Nanobody substitutions against the ATP synthase epsilon chain

The starting design is a nanobody (VHH) modelled against the epsilon chain of ATP synthase from Mycoplasmatota. Every structure here is computed, and every verdict on binding is a prediction from the modelled interface, not a measurement.

Target sequence: MAENSYQFKILTPVGVKFNGEILRAEVRTPEGYIALMANNAPLVATAAPHVIYITHLDGRREAGIIDQATIYATRKIAKVFSLDFIWAKDVDVQAAKIAKQKLEARIKELTNHQEISAIELKLQYELLKLRESNHK

Starting design: QVKLEESGGGLVQAGRSLRLSCAASEHTAFKYFSGWFRQAPGKERESVAVILGSGKGTSYADSVKGRFTISRDNAKKTLYLQMNSLKPEDTAVYYCAALVDIESFTFSWGQGTQVTVSS

Predicted structure:
Amino acid sequence: MAENSYQFKILTPVGVKFNGEILRAEVRTPEGYIALMANNAPLVATAAPHVIYITHLDGRREAGIIDQATIYATRKIAKVFSLDFIWAKDVDVQAAKIAKQKLEARIKELTNHQEISAIELKLQYELLKLRESNHK
Amino acid sequence: QVKLEESGGGLVQAGRSLRLSCAASEHTAFKYFSGWFRQAPGKERESVAVILGSGKGTSYADSVKGRFTISRDNAKKTLYLQMNSLKPEDTAVYYCAALVDIESFTFSWGQGTQVTVSS
Repeated sequence: MAENSYQFKILTPVGVKFNGEILRAEVRTPEGYIALMANNAPLVATAAPHVIYITHLDGRREAGIIDQATIYATRKIAKVFSLDFIWAKDVDVQAAKIAKQKLEARIKELTNHQEISAIELKLQYELLKLRESNHK
Repeated sequence: QVKLEESGGGLVQAGRSLRLSCAASEHTAFKYFSGWFRQAPGKERESVAVILGSGKGTSYADSVKGRFTISRDNAKKTLYLQMNSLKPEDTAVYYCAALVDIESFTFSWGQGTQVTVSS
């Protein structure tokens, strides 16, 4: 019986961060998980920063943090083009705390709603890094 | 086939500004991901600034943060790079690129425009 796997690629401006065959990718949303795997309906979306869980062919599950991104998914392949990507295990917690504090201070100084919204998305990315680095 | 054409390069004194433009044959060229890249003599091409199709997500190389601003005008089918406080280290050929076929992950690239910053 054939394995239900598909190709998955994460690209950022500085290069390819992941390219390989996986069992599934799971996106955590406030309403629950959305799975990206074989036989998904086709999807093209622009997304805010979010946590993704990759289940590798050997069954190992790994958490990553995707920044603002464009996602392309079909039944056979998922491709993510993200402004940044980091595995949860690689997060520099102190750097993320400093970035969080700077972004929070920046928001307090701003009055333009569009500028505030842009900084809030950057803050969301740092908060996700901190949240996932506190998990095992 | 989507075509991208850069303009606005030239010779400029350190501390001054330039604005690069990238005209696209179709505004759908910027639907997913586009940006500016540069290559200095003897170095690999590097990302300078990128913008998502939504227009809200941007990212900059550390060396240009606070000095460079990427923006887009969909009506004019044009991507911009405002380069302020230029340094000799910014000397490079600057390329515009856009993800034009998301299924194959195919990028279209411009031919490049030279920026030379004199001290």

Numbering is sequential along each chain, not by an antibody scheme. In CDR1, binder Y32 lies against target V44 and T70, and F33 against F81. Framework S47 and CDR2's V50 meet target P13, while CDR2's L52 covers Q68, A69 and L83, and S59 also touches L83. In CDR3, I102 and E103 rest on target Y72, E103 makes a backbone hydrogen bond to K79, F105 meets L11 and K79, and F107 meets L11.

All substitutions are in the binder. Each design is built from and compared with the reference, the best design so far.

Design 1. Problem: Is predicted binding lost with Y32Q in CDR1? Solution: Yes, it declines sharply. The tyrosine lies against target V44 and T70, and with glutamine the nanobody has no reliable placement. A flexible amide probably cannot replace the ring's broad packing surface.

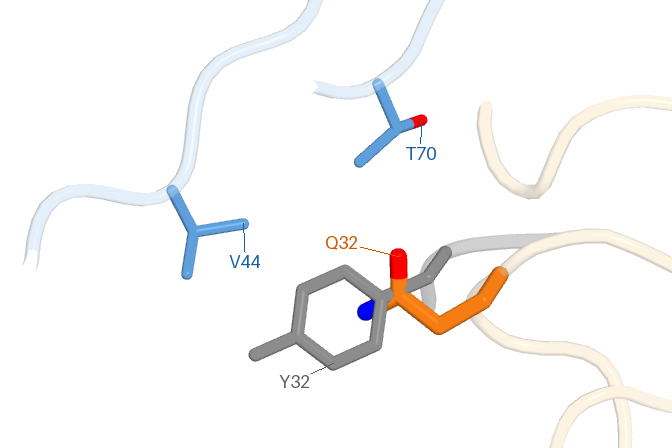
Y32Q near target V44 and T70, with the old side chain gray, the new one orange and target residues blue. The close-ups each come from a single predicted structure, whose polar contacts are dashed; some don't hold up in repeat predictions, and the text doesn't count them.

Design 2. Problem: Does E103F in CDR3 make a better or a worse predicted binder? Solution: A much worse one. The glutamate rests on target Y72 and has a backbone hydrogen bond to K79. Phenylalanine leaves the pose uncertain, perhaps because a bulky, uncharged ring suits this spot beside a lysine poorly.

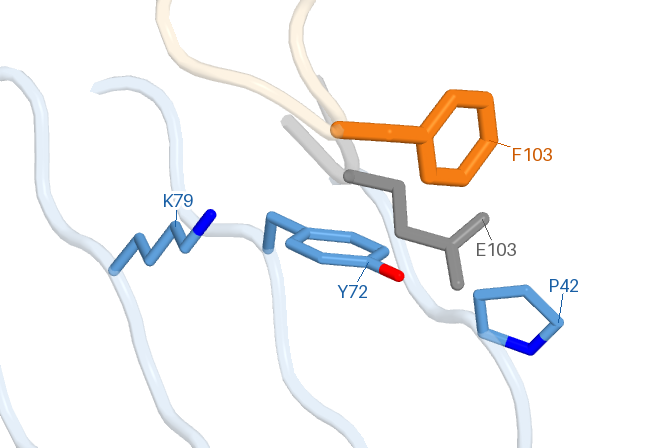
E103F with target P42, Y72 and K79.

Design 3. Problem: Which direction does predicted binding move with F33L in CDR1 and S59G in CDR2? Solution: Steeply downward. Binder F33 contacts target F81, and S59 contacts L83. Removing both an aromatic ring and a small side chain leaves no dependable pose, and neither substitution can be blamed alone.

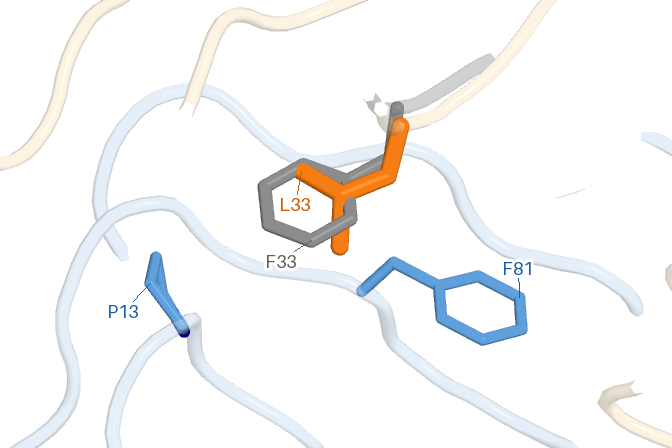
F33L with target P13 and F81.

Design 4. Problem: Does G57F in CDR2 strengthen, weaken or preserve binding? Solution: It weakens it greatly, by this estimate. The glycine only grazes target Q68 and L83, and phenylalanine yields no convincing complex. The ring may lack room, or the loop may need glycine's backbone freedom.

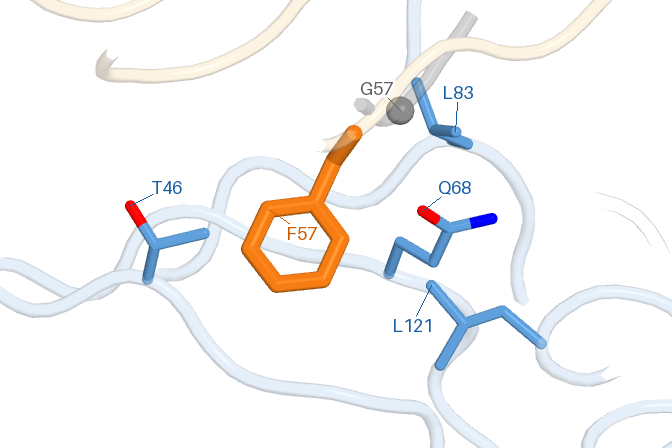
G57F with target T46, Q68, L83 and L121.

Design 5. Problem: Is predicted binding lost with Y32R and F33Y together in CDR1? Solution: Yes, it falls a long way. The original rings cover target V44, T70 and F81, whereas the new pair has no trustworthy placement. Adding a charge and a hydroxyl may disturb this largely nonpolar packing, though their effects cannot be separated here.

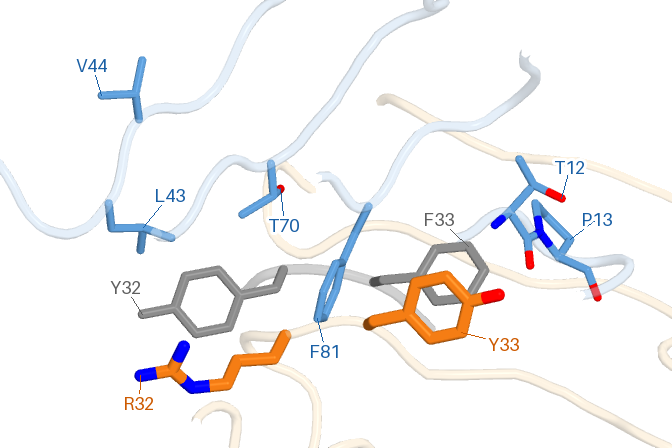
Y32R and F33Y with target T12, P13, L43, V44, T70 and F81.

Design 6. Problem: Do Y32N and F33K in CDR1 make a better or a worse binder? Solution: A far worse one, as modelled. The rings that meet target V44, T70 and F81 give way to a short amide and a charged chain, and the pose becomes uncertain. The pair probably offers too little hydrophobic surface.

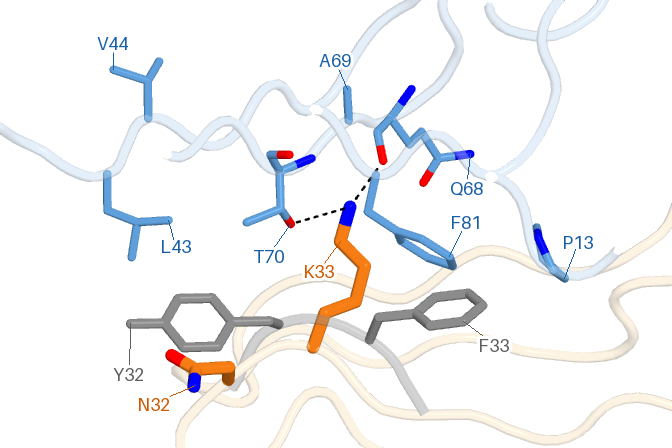
Y32N and F33K with target P13, L43, V44, Q68, A69, T70 and F81.

Design 7. Problem: Which direction does predicted binding move with F105Y in CDR3? Solution: Upward, and this becomes the reference. Phenylalanine contacts target L11 and K79; tyrosine lies on L11, G15 and V16 and hydrogen bonds to the backbone of T12 and G15. The added hydroxyl likely anchors the ring at this turn between strands. The pose also shifts: binder K31 gains a backbone hydrogen bond to target Y72, Y32 reaches F81, and F33 reaches L11. Binder S47 leaves target P13, and I102 and E103 leave Y72.

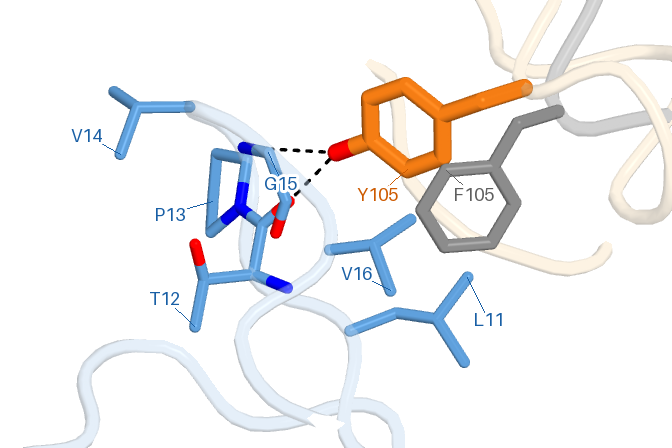
F105Y with target L11 through V16, the old binder laid onto the new pose.

Design 8. Problem: Does Y32F in CDR1 strengthen, weaken or preserve binding? Solution: It weakens it, by this estimate. Either ring sits against target Y72 and F81, but neighbouring binder K31 loses its backbone hydrogen bond to Y72. The tyrosine hydroxyl may help position the loop, although it has no identified bond to the target.

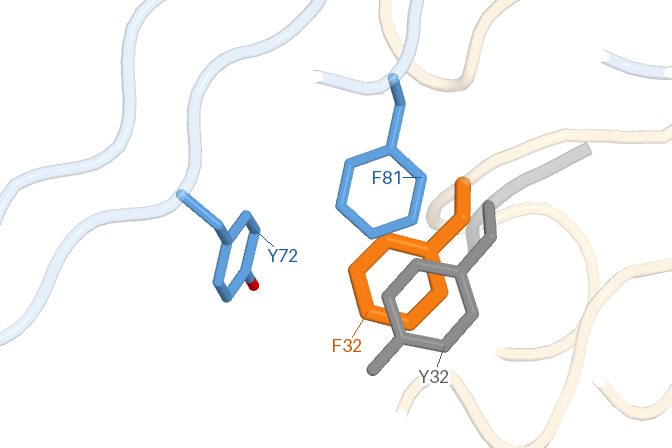
Y32F with target Y72 and F81.

Design 9. Problem: Is predicted binding lost with S59Q in CDR2 and I102W in CDR3? Solution: No, it rises greatly, and both are carried into the new reference. Serine only brushes target L83, while the longer glutamine settles against it. Tryptophan keeps isoleucine's contacts with target K79 and F81 and extends to K9 and I77. Binder E103 trades a salt bridge with K9 for a backbone hydrogen bond to it. Fuller coverage of the strands plausibly helps, but the credit belongs to the pair.

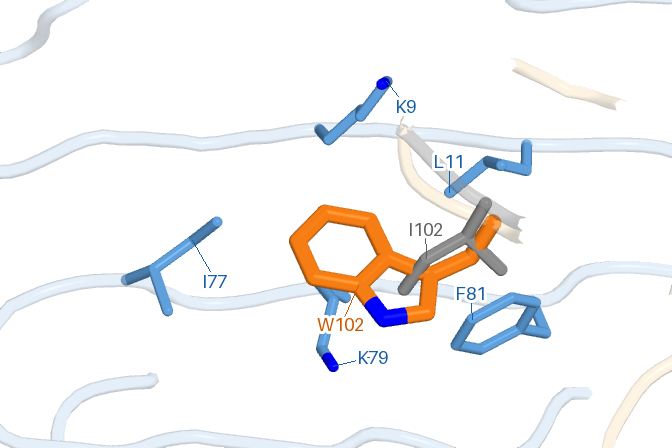
I102W with target K9, L11, I77, K79 and F81.

Design 10. Problem: Does Y105N in CDR3 make a better or a worse predicted binder? Solution: A much worse one. In the reference, the tyrosine covers target L11, G15 and V16 and hydrogen bonds to the backbone from T12 through G15. Asparagine gives no reliable pose. It can form hydrogen bonds, but probably lacks the reach and packing surface needed here.

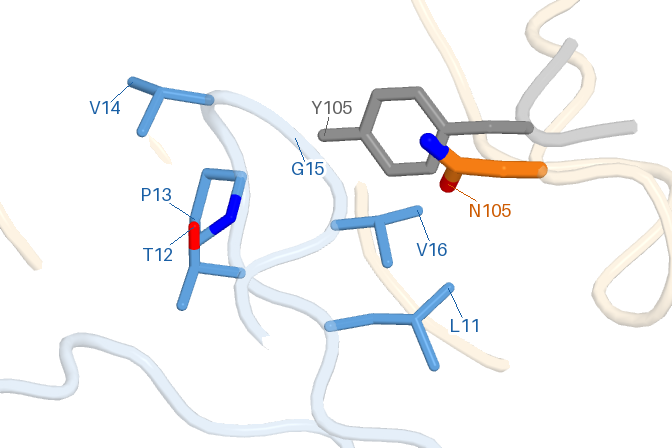
Y105N with target L11 through V16.

Design 11. Problem: Which direction does predicted binding move with G55S in CDR2? Solution: Sharply downward. The glycine has no consistent contact with the target, yet serine leaves the placement uncertain. Contacts do not explain this; the loop may need a backbone shape that favors glycine.

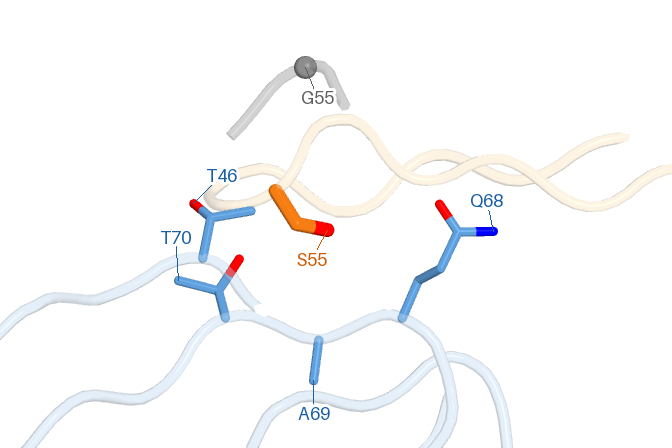
G55S with target T46, Q68, A69 and T70, the variant laid onto the earlier design's pose.

Design 12. Problem: Do Y105E and F107W in CDR3 strengthen, weaken or preserve binding? Solution: They weaken it greatly, by this estimate. Glutamate gives up the tyrosine's hold on the turn and forms salt bridges with target K9 and K79. F107 only skims target P13, and W107 has no lasting contact. Binder W102 gains Y72, and both W102 and E103 gain backbone hydrogen bonds to K79, but Y32 leaves F81 and F33 leaves L11 and T12. The new contacts apparently cannot repay these losses.

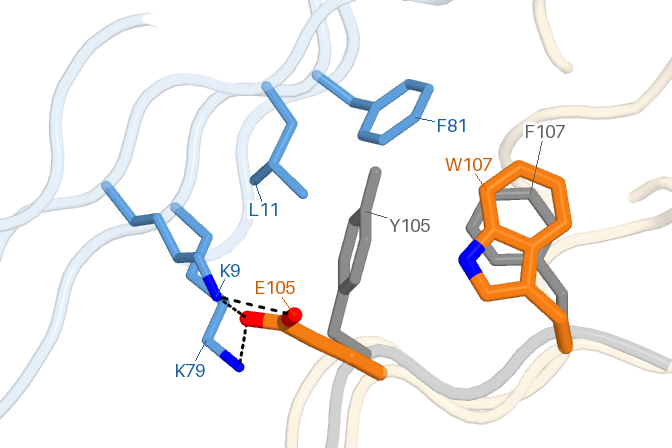
Y105E and F107W with target K9, L11, K79 and F81, the old binder laid onto the new pose.

Design 13. Problem: Is predicted binding lost with F107W alone in CDR3? Solution: No, it improves, and this becomes the reference. The larger ring turns a glancing touch on target P13 into real packing, and proline is a good partner for an aromatic face. This suggests that Y105E drives the decline in design 12.

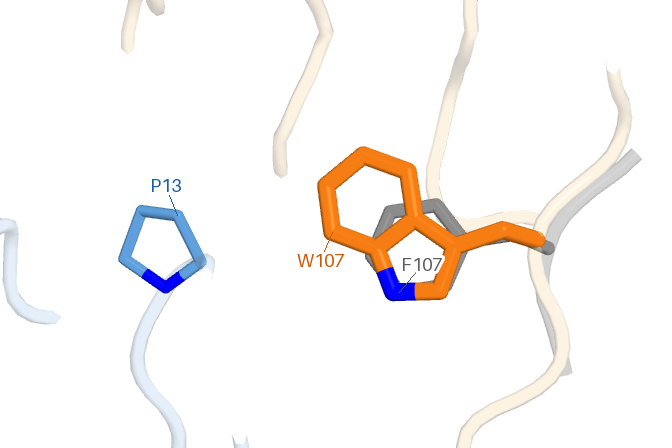
F107W with target P13.

Design 14. Problem: Does Y105D in CDR3 make a better or a worse binder? Solution: A far worse one, as modelled. Aspartate forms salt bridges with target K9 and K79, but loses the tyrosine's packing on L11, G15 and V16 and its hydrogen bonds to the turn. Pairing with surface lysines seems a poor exchange for that fit.

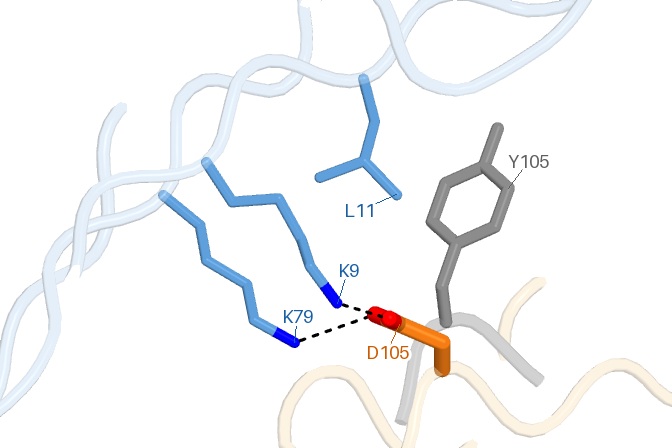
Y105D with target K9, L11 and K79, the old binder laid onto the new pose.

Design 15. Problem: Which direction does predicted binding move with F33A in CDR1? Solution: Far downward. The phenylalanine now spans target L11, T12, P13, F81 and S82, and alanine gives no dependable pose. A methyl group presumably leaves most of that space empty.

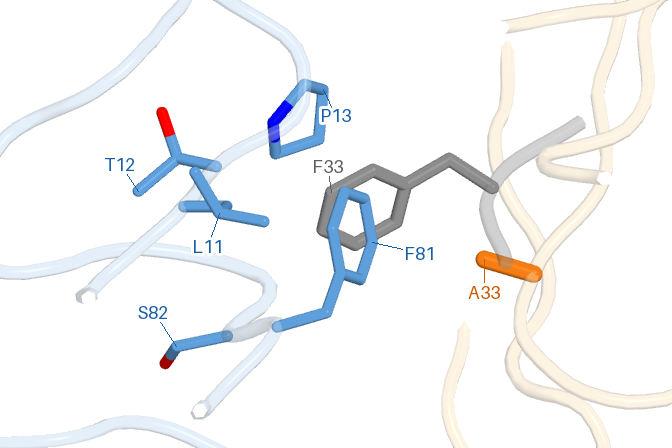
F33A with target L11, T12, P13, F81 and S82.

Design 16. Problem: Does Y32K in CDR1 strengthen, weaken or preserve binding? Solution: It weakens it, by this estimate. Lysine keeps the tyrosine's contact with target F81 but not Y72, and binder Y105 loses its hydrogen bond to the V14 backbone. A slender chain seems to bridge these aromatic residues less well than a ring.

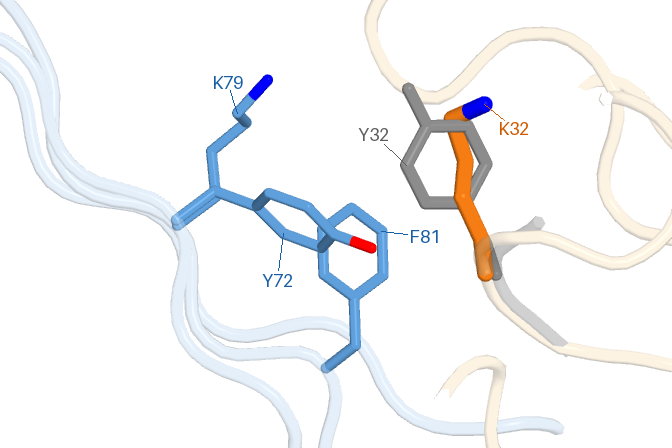
Y32K with target Y72, K79 and F81.

Design 17. Problem: Is predicted binding lost with Q59S in CDR2 and Y105E in CDR3? Solution: Yes, it declines steeply. Serine still touches target L83 but lacks glutamine's hydrogen bond to its backbone. Glutamate again leaves the turn to pair with target K9 and K79. The pose shifts: binder S47 gains P13 and W102 gains Y72 and T74, while Y32 loses F81 and F33 loses L11 and T12. The resemblance to design 12 points toward Y105E, though Q59S may contribute.

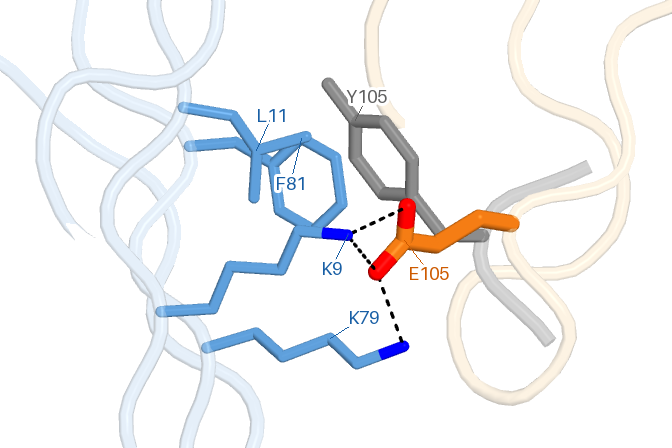
Y105E with target K9, L11, K79 and F81, the old binder laid onto the new pose.

Design 18. Problem: Does F33Y alone in CDR1 make a better or a worse predicted binder? Solution: A worse one. Tyrosine keeps the contacts with target L11, T12, P13, F81 and S82 and adds hydrogen bonds to the backbone of L11 and S82. These contacts do not explain the decline; the hydroxyl may crowd the site or be costly to bury.

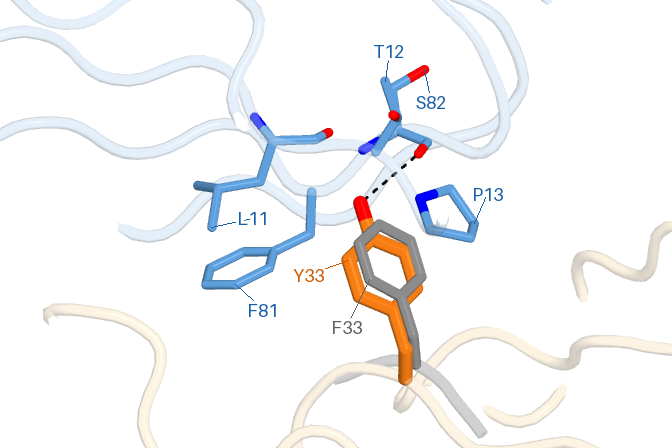
F33Y with target L11, T12, P13, F81 and S82.

The best overall is design 13, which carries S59Q, I102W, F105Y and F107W. Its interface is modelled with confidence, and it is predicted to bind far better than the starting design.

Final design: QVKLEESGGGLVQAGRSLRLSCAASEHTAFKYFSGWFRQAPGKERESVAVILGSGKGTQYADSVKGRFTISRDNAKKTLYLQMNSLKPEDTAVYYCAALVDWESYTWSWGQGTQVTVSS

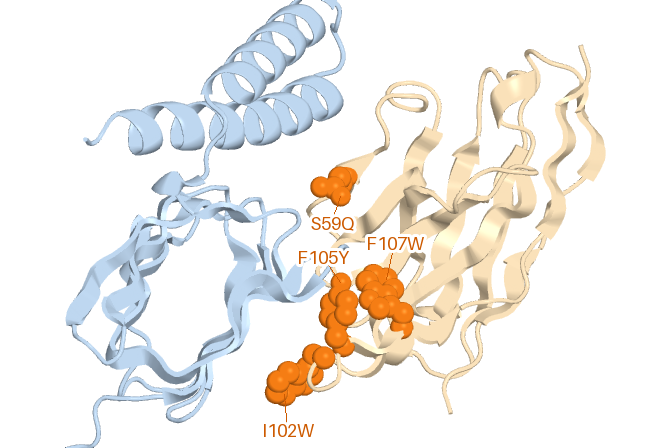
The whole final complex, with the target pale blue, the binder pale orange and side chains that differ from the start as orange spheres.

The predictions favor aromatic side chains spread over the target's strands around L11 and F81 and the turn at P13. Binder position 105 wants tyrosine, which combines packing with hydrogen bonds to the turn's backbone. Position 33 prefers phenylalanine between target L11, P13 and F81, position 32 tyrosine against Y72 and F81, and position 107 tryptophan on P13. Tryptophan at 102, covering target K9, I77, K79 and F81, and glutamine at 59, against L83, are favored as a pair. Binder V50, L52 and L99 add nonpolar contacts, and T58 makes a backbone hydrogen bond to target K122.

The predictions argue against shrinking or charging the CDR1 rings, replacing glycines 55 and 57, putting phenylalanine at 103, or trading Y105 for an amide or an acid, even when salt bridges result. Hydroxyls need judging site by site: the models favor one at 32 and 105, but not at 33.